User: The target is the chemotaxis protein CheY from Pseudomonas: MINKALRIMIADPQHHQRLRLEQDFNRQGYYAIAPVSSLDEMLTLLDYGGLGFDLVLVNASLAASERFDLSAYCLEHPRVGQALIYAVPQRQTA
The starting antibody Fv is: VH: QVQLQESGPGLVKPSQTLSLTCSFSGFSLSTSSNEVGWIRQPSGKGLEWLAHIRGRSLERYNPSLKSRLTISKDTSKNQVSLKITSVTAADTAVYFCARHQKDDDKDESWGQGTLVTVSS VL: DIQMTQSTSSLSASVGDRVTITCRASQSTMGAVNWYQQKPGKAVKLLIYWGETLQSGVPSRFSGSGSGTDYTLTISSLQQEDFATYFCQQIKYRPFTFGQGTKLEIK

Structure prediction before any mutation:
Amino acid sequence: MINKALRIMIADPQHHQRLRLEQDFNRQGYYAIAPVSSLDEMLTLLDYGGLGFDLVLVNASLAASERFDLSAYCLEHPRVGQALIYAVPQRQTA
Amino acid sequence: QVQLQESGPGLVKPSQTLSLTCSFSGFSLSTSSNEVGWIRQPSGKGLEWLAHIRGRSLERYNPSLKSRLTISKDTSKNQVSLKITSVTAADTAVYFCARHQKDDDKDESWGQGTLVTVSS
Amino acid sequence: DIQMTQSTSSLSASVGDRVTITCRASQSTMGAVNWYQQKPGKAVKLLIYWGETLQSGVPSRFSGSGSGTDYTLTISSLQQEDFATYFCQQIKYRPFTFGQGTKLEIK
Repeated sequence: MINKALRIMIADPQHHQRLRLEQDFNRQGYYAIAPVSSLDEMLTLLDYGGLGFDLVLVNASLAASERFDLSAYCLEHPRVGQALIYAVPQRQTA
Repeated sequence: QVQLQESGPGLVKPSQTLSLTCSFSGFSLSTSSNEVGWIRQPSGKGLEWLAHIRGRSLERYNPSLKSRLTISKDTSKNQVSLKITSVTAADTAVYFCARHQKDDDKDESWGQGTLVTVSS
Repeated sequence: DIQMTQSTSSLSASVGDRVTITCRASQSTMGAVNWYQQKPGKAVKLLIYWGETLQSGVPSRFSGSGSGTDYTLTISSLQQEDFATYFCQQIKYRPFTFGQGTKLEIK
């Protein structure tokens, strides 16, 4: 029985977005949430974080200033089940 | 089976650029499962992390030295290079390269180090 | 920068002793601390990673413990070959700083 024990990483530099995503998962009964705010934190947890994560949601902006191939990293990593790399377009606030 | 060997100039004059090469075997930097870093140790003193480069070209630098450091790789030659610009006597040290395996079989291998002396 | 402080720079002990070497971080590293052994003329050897995990091939007399800011390396029964300098390193935040080392001398 692992659906409530699903381990989820939310990697996003923006606090509001991390909180919103975590709250959405909590409302669906998923509480094993690891929010991280930087690429260094993400890499450290994935390299050393034990059992790993069934799902990793990553804002592409984490690596925007890097030549790092974030997609290839997630695909190659043995402790990542599935990964979703998303982008939030910059928008002018009204 | 993993082996790393540092090579460098031995002696460098102040204000010049120090160039170091780490030649390795037994692994590749073609994927993100491996990382090669540089660490230095002044005589009788502690270790100082300088920089590392990870497969898929992720470069990281000690922030206090970042303006003077450049790390690069040549994946086809199994080499990692470090350049330190504008050297002073404070850059005299034994320089080590080290491999950190980042997959499930955590492993770490260091070279034996190469002495670089900055002297006029 | 996170400062890693090993309060003891040199420690003398006899074969068979239990030895504890401490390392204090200036802020929490949440277990992200490695321990290394350095012998003259030899490559540096990783002993413990992530606070407590014993590296493959390292004798079981070595152990690591700690959390937050305080970490220890323990040698449960000191052997002649354990004469060396021991360093901690935090691996959570760049720069990945080392402690200044503790030289273990065996009488």
What does the site look like?

Advisor: All structures and binding effects here are predictions, and none is measured. Numbering runs sequentially along each chain, not by an antibody scheme.

The site mixes acidic residues with nonpolar and aromatic ones. Heavy-chain R54 pairs with target D47, R56 with target E76, and R60 with target D40 and E66. Light-chain R94 also pairs with D40. Heavy-chain L58 rests against target F68, and light-chain W50 and I91 against target Y48.

User: What happens with heavy-chain R54Y, R56D and K102S plus light-chain R94L?

Advisor: Predicted binding is weaker, so the start remains the working design. The mutant removes the arginines paired with target D47, E76 and D40, and a lysine hydrogen-bonded to Y48. Losing so much positive charge may hurt, but the mutant cannot be placed reliably.

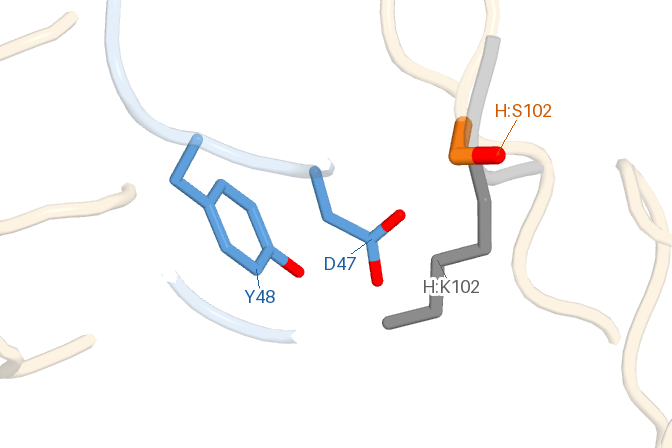
Heavy-chain K102S laid onto the earlier pose by target D47 and Y48, with the old side chain gray, the new one orange and target residues blue. The close-ups each come from a single predicted structure, whose polar contacts are dashed; the text goes by what most predictions agree on, which may be fewer bonds.

User: And heavy-chain R56N, K102A and D104E with light-chain K92R?

Advisor: This mutant is inferior by the score and is dropped. Heavy-chain R56 and K102 can no longer offer their side-chain bonds to target E76 and Y48, and the acid paired with target R79 grows longer. The new contacts are uncertain, and no single mutation can be blamed.

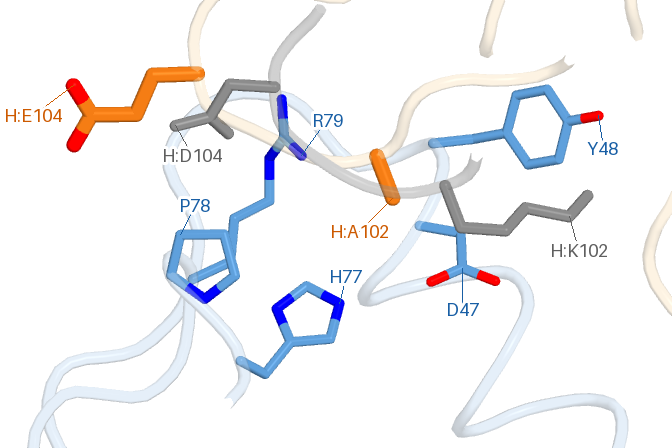
Heavy-chain K102A and D104E near target D47, Y48 and R79.

User: What does light-chain A32I do?

Advisor: It is predicted to be neutral, and alanine stays. Alanine has no lasting contact, and the larger isoleucine only grazes target T44, apparently too lightly to matter.

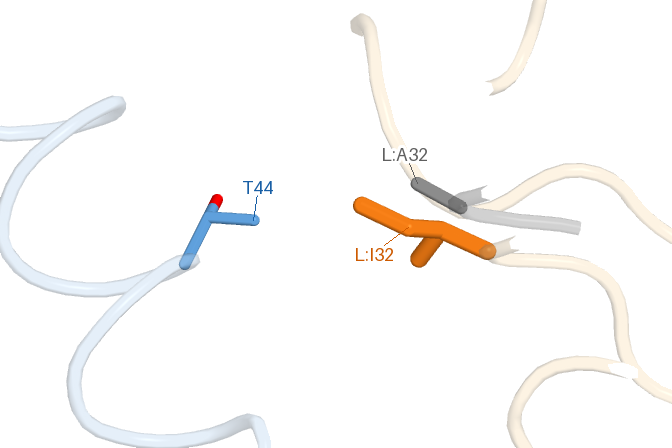
Light-chain A32I beside target T44.

User: How about heavy-chain S33L?

Advisor: Predicted binding is stronger, and this becomes the working design. Serine makes no consistent contact, whereas leucine lies against target E76 and H77. Even polar residues offer carbon surfaces, which leucine probably helps bury. Heavy-chain S32 and L58 also gain contact with target F68 and L39, respectively.

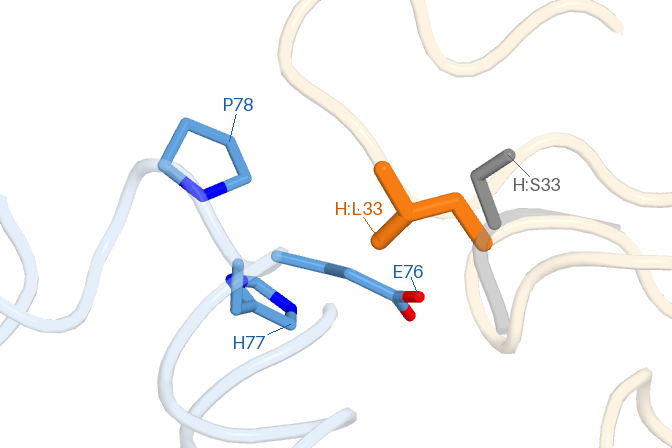
Heavy-chain S33L with target E76, H77 and P78.

User: What about heavy-chain L58V?

Advisor: It is predicted to be strongly deleterious, so leucine is retained. Leucine sits among target L39, E66 and F68. Valine is shorter and branches nearer the backbone, so it may fail to fill this largely nonpolar patch, though its own position is unresolved.

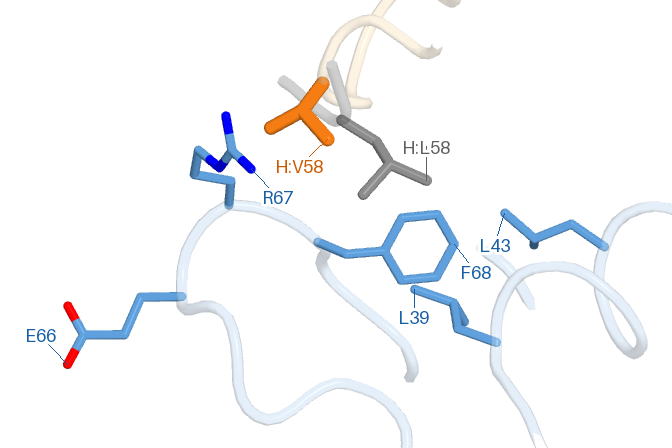
Heavy-chain L58V among target L39, E66 and F68.

User: How do heavy-chain G55R and D103T fare with light-chain K92Y?

Advisor: They are far inferior by the score and are discarded. In the working design, heavy-chain G55 brushes target F68, heavy-chain D103 meets target P78, and light-chain K92 has no regular partner. Arginine might crowd the glycine's space, but without a dependable model of the mutant the cause stays open.

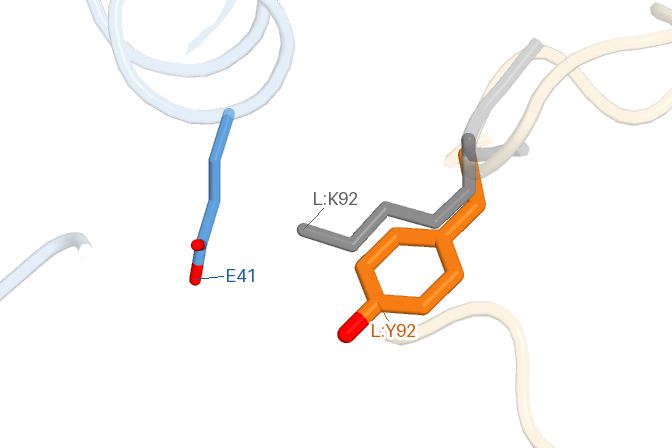
Light-chain K92Y laid onto the earlier pose near target E41.

User: And heavy-chain S32N, L58R and R60N?

Advisor: Predicted binding is much weaker, so none is kept. These positions supply hydrogen bonds to target E76, packing against L39 and F68, and salt bridges to D40 and E66. No trustworthy arrangement emerges, but adding charge at a nonpolar patch while removing it beside acids is plausibly costly.

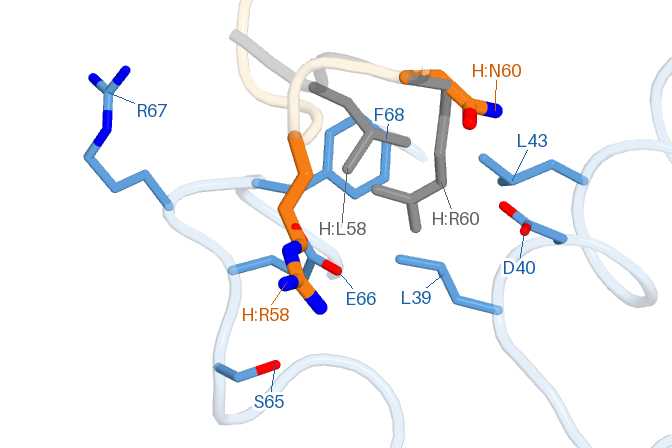
Heavy-chain L58R and R60N overlaid on the earlier pose by target L39, D40, E66 and F68.

User: What comes of heavy-chain L58I with light-chain I91M and R94K?

Advisor: The set is predicted to be deleterious and is left behind. The original residues engage target F68, Y48 and D40, respectively, while their replacements cannot be located with confidence. Each mutation preserves chemical class, which suggests that shape matters too.

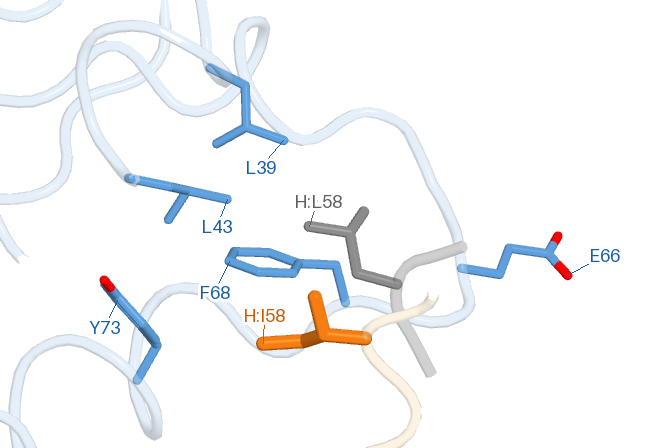
Heavy-chain L58I near target L39, E66 and F68.

User: What about heavy-chain R56N, E59T, H100Y and K102S?

Advisor: This mutant is inferior by the score, and the working design stands. Unlike the histidine, heavy-chain Y100 contacts target Y48 and hydrogen-bonds to the D47 backbone. Heavy-chain S102 bonds to D47 in place of Y48, and position 59 stays out of contact. However, heavy-chain N56 lacks the salt bridge to target E76, and heavy-chain S32 leaves target F68 and Y73. The losses may outweigh the gains.

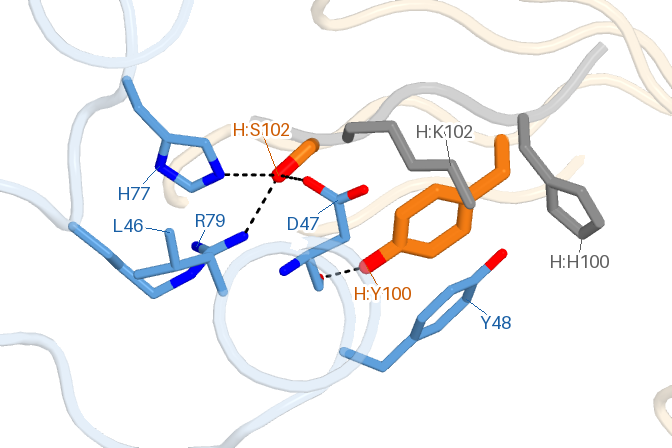
Heavy-chain K102S and H100Y by target D47 and Y48.

User: What does light-chain K92R do alone?

Advisor: Predicted binding is about the same, so it is not adopted. Arginine forms a salt bridge with target E41 that lysine lacks. The cost of pulling both charges from water may cancel the benefit.

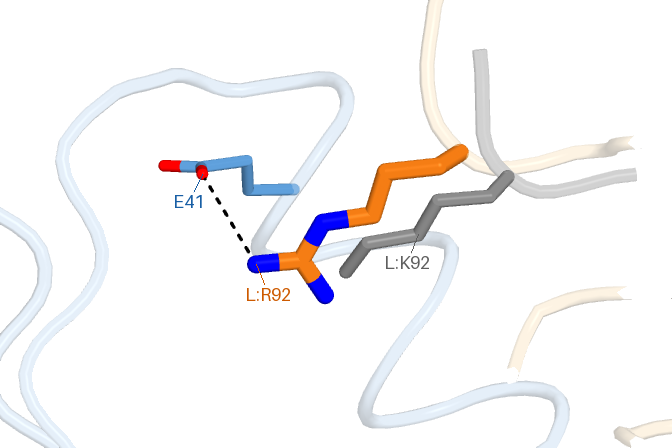
Light-chain K92R beside target E41.

User: And heavy-chain R54Y alone?

Advisor: It is predicted to be deleterious, and arginine stays. Tyrosine touches target L43 and hydrogen-bonds to D47, but gives up the salt bridge there. Heavy-chain E35 also ends up close to D47, acid against acid. That aspartate seems to prefer a positive partner.

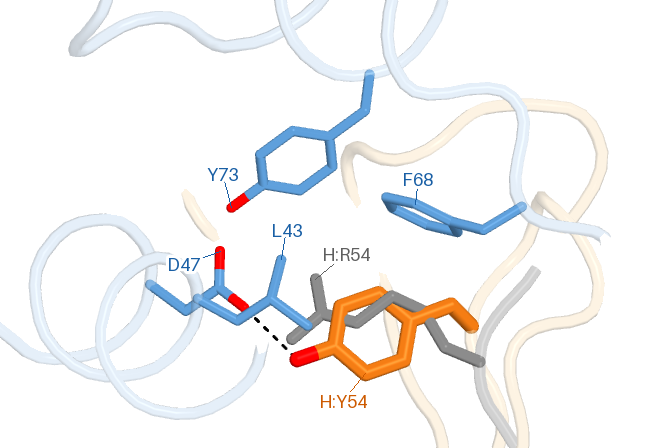
Heavy-chain R54Y with target L43, D47 and F68.

User: How do heavy-chain E35I and K102S fare with light-chain I91L?

Advisor: The mutant is far superior by the score and becomes the working design. Heavy-chain I35 contacts target D47, where glutamate has no stable contact. Heavy-chain S102 trades lysine's hydrogen bond to target Y48 for one to D47, adding a backbone bond to H77. Light-chain L91 keeps the Y48 packing and bonds through its backbone to target T44.

Heavy-chain H100 now engages D47 and Y48 as well. Removing an acid and a long side chain may let the antibody settle around D47, but the credit belongs to the set.

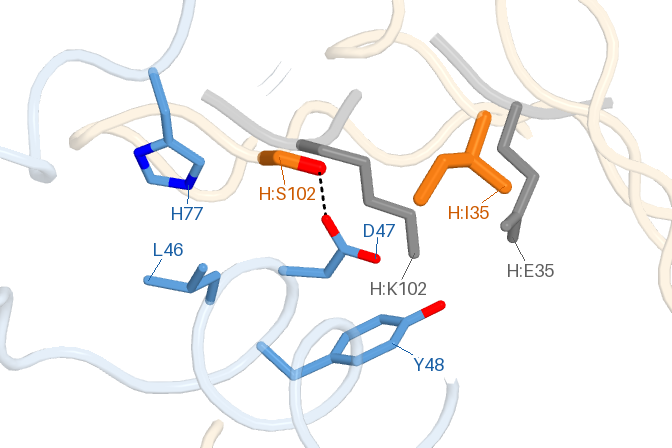
Heavy-chain K102S and E35I near target D47, Y48 and H77.

User: What about heavy-chain S102H?

Advisor: Predicted binding is weaker, so serine remains. Histidine reaches target Y48 and bonds to the D47 backbone, but heavy-chain I35 loses D47, and heavy-chain H100 loses both residues. The ring probably displaces useful neighbours.

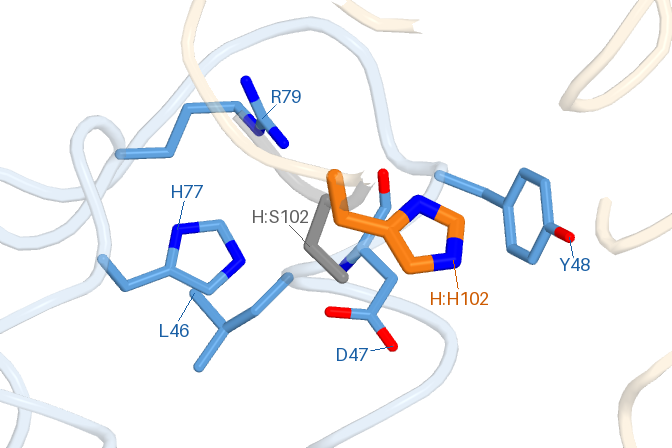
Heavy-chain S102H by target D47, Y48 and R79.

User: And heavy-chain L33R, R54L and R56L with light-chain A32S?

Advisor: They are predicted to be strongly deleterious and are not kept. The salt bridges to target D47 and E76 disappear and the antibody shifts. Heavy-chain R33 meets target P78 instead of H77, and heavy-chain L54 moves to target Y73, while the other replacements only skim the surface. The lost charge pairs may help set the orientation.

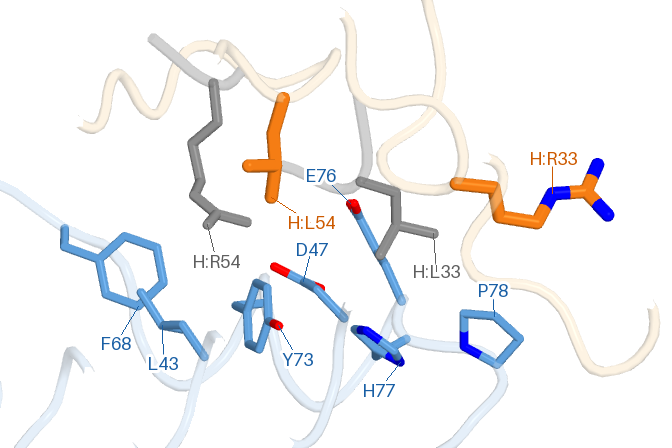
Heavy-chain R54L and L33R with target D47, Y73, H77 and P78.

User: What happens with heavy-chain H100L?

Advisor: By the score it is far inferior, so histidine is retained. Histidine hydrogen-bonds to the target D47 backbone and rests on Y48. Leucine's side chain cannot make that bond and scarcely reaches Y48, suggesting that a polar ring suits this spot.

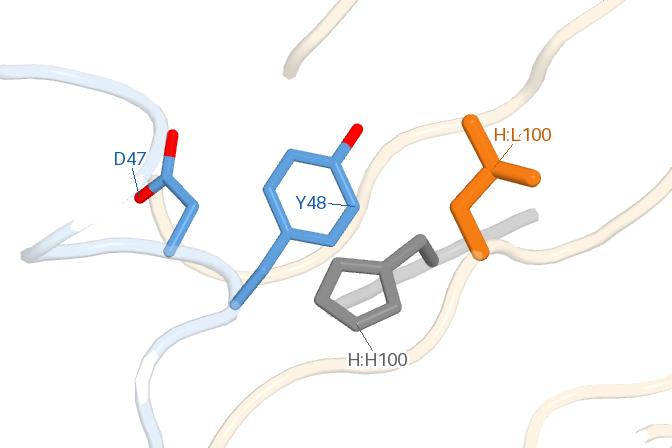
Heavy-chain H100L beside target D47 and Y48.

User: How about heavy-chain K106E?

Advisor: Predicted binding is much weaker, and lysine stays. Lysine donates hydrogen bonds to the backbone of target L46, D47 and G49, whereas glutamate holds no contact. A carboxylate cannot donate to backbone carbonyls, which likely explains the loss.

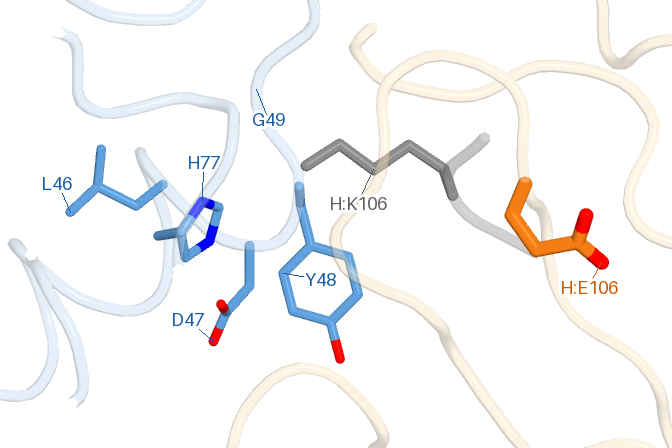
Heavy-chain K106E near target L46, D47 and G49.

User: What about heavy-chain R56N and D105P with light-chain K92R and R94L?

Advisor: The combination is predicted to be beneficial and becomes the working design. Where lysine merely grazes target T44, light-chain R92 hydrogen-bonds to T44 and the E41 backbone and lies against L45. Light-chain L94 swaps the salt bridge with target D40 for packing. Heavy-chain N56 gives up target E76 and touches F68, while position 105 has no steady contact before or after.

Better light-chain fit may offset the lost salt bridges. Still, K92R alone is predicted to be neutral in an earlier background, so it cannot take sole credit.

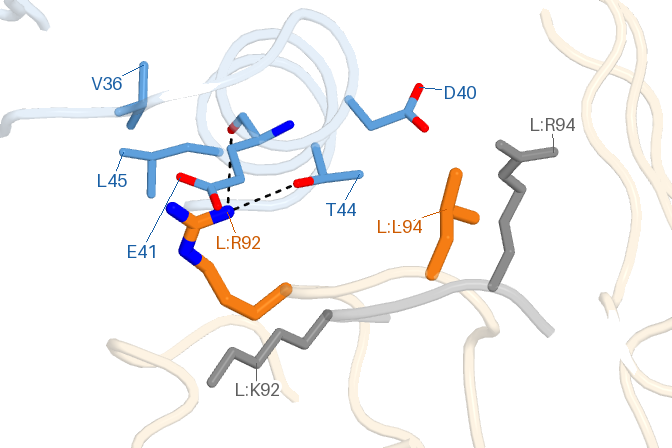
Light-chain K92R and R94L with target D40, E41, T44 and L45.

User: Which design is best overall?

Advisor: This last mutant, whose predicted binding is far stronger than the start's, with a confidently modelled interface. It carries heavy-chain S33L, E35I, R56N, K102S and D105P, and light-chain I91L, K92R and R94L.

Its sequence is: VH: QVQLQESGPGLVKPSQTLSLTCSFSGFSLSTSLNIVGWIRQPSGKGLEWLAHIRGNSLERYNPSLKSRLTISKDTSKNQVSLKITSVTAADTAVYFCARHQSDDPKDESWGQGTLVTVSS VL: DIQMTQSTSSLSASVGDRVTITCRASQSTMGAVNWYQQKPGKAVKLLIYWGETLQSGVPSRFSGSGSGTDYTLTISSLQQEDFATYFCQQLRYLPFTFGQGTKLEIK

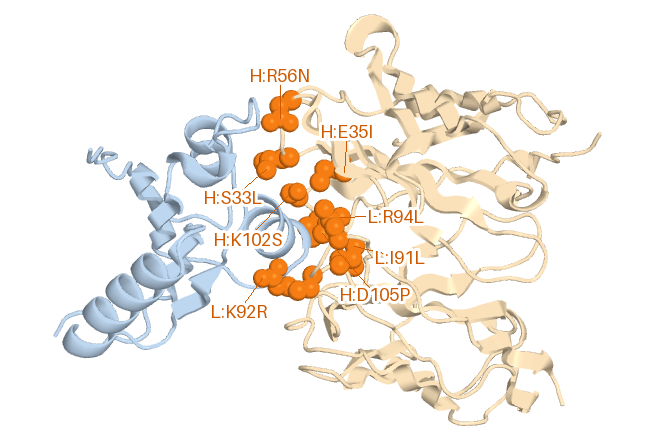
The final complex, with the target pale blue, the antibody pale orange and side chains that differ from the start as orange spheres.

User: What does this target want from a binder?

Advisor: Around target D47 and Y48, the predictions favor a positive arginine at heavy-chain 54, a hydrogen-bonding histidine at 100 and a small serine at 102, the last arriving together with heavy-chain I35 and light-chain L91. They also favor lysine over glutamate at heavy-chain 106, although its contacts are not evident in the final model.

Elsewhere they favor leucine at heavy-chain 33, against target Y73, E76 and H77, and at heavy-chain 58, against target F68. Heavy-chain R60 pairs with target D40 and E66, and light-chain R92 bonds along the E41 to L45 helix, though neither has an isolated benefit.

The predictions argue against shortening heavy-chain L58, removing the charge of R54, making H100 nonpolar, enlarging S102 or making K106 acidic. Salt bridges need judging individually: the one to target D47 appears worth keeping, while those from heavy-chain R56 and light-chain R94 can go when suitable mutations accompany the loss.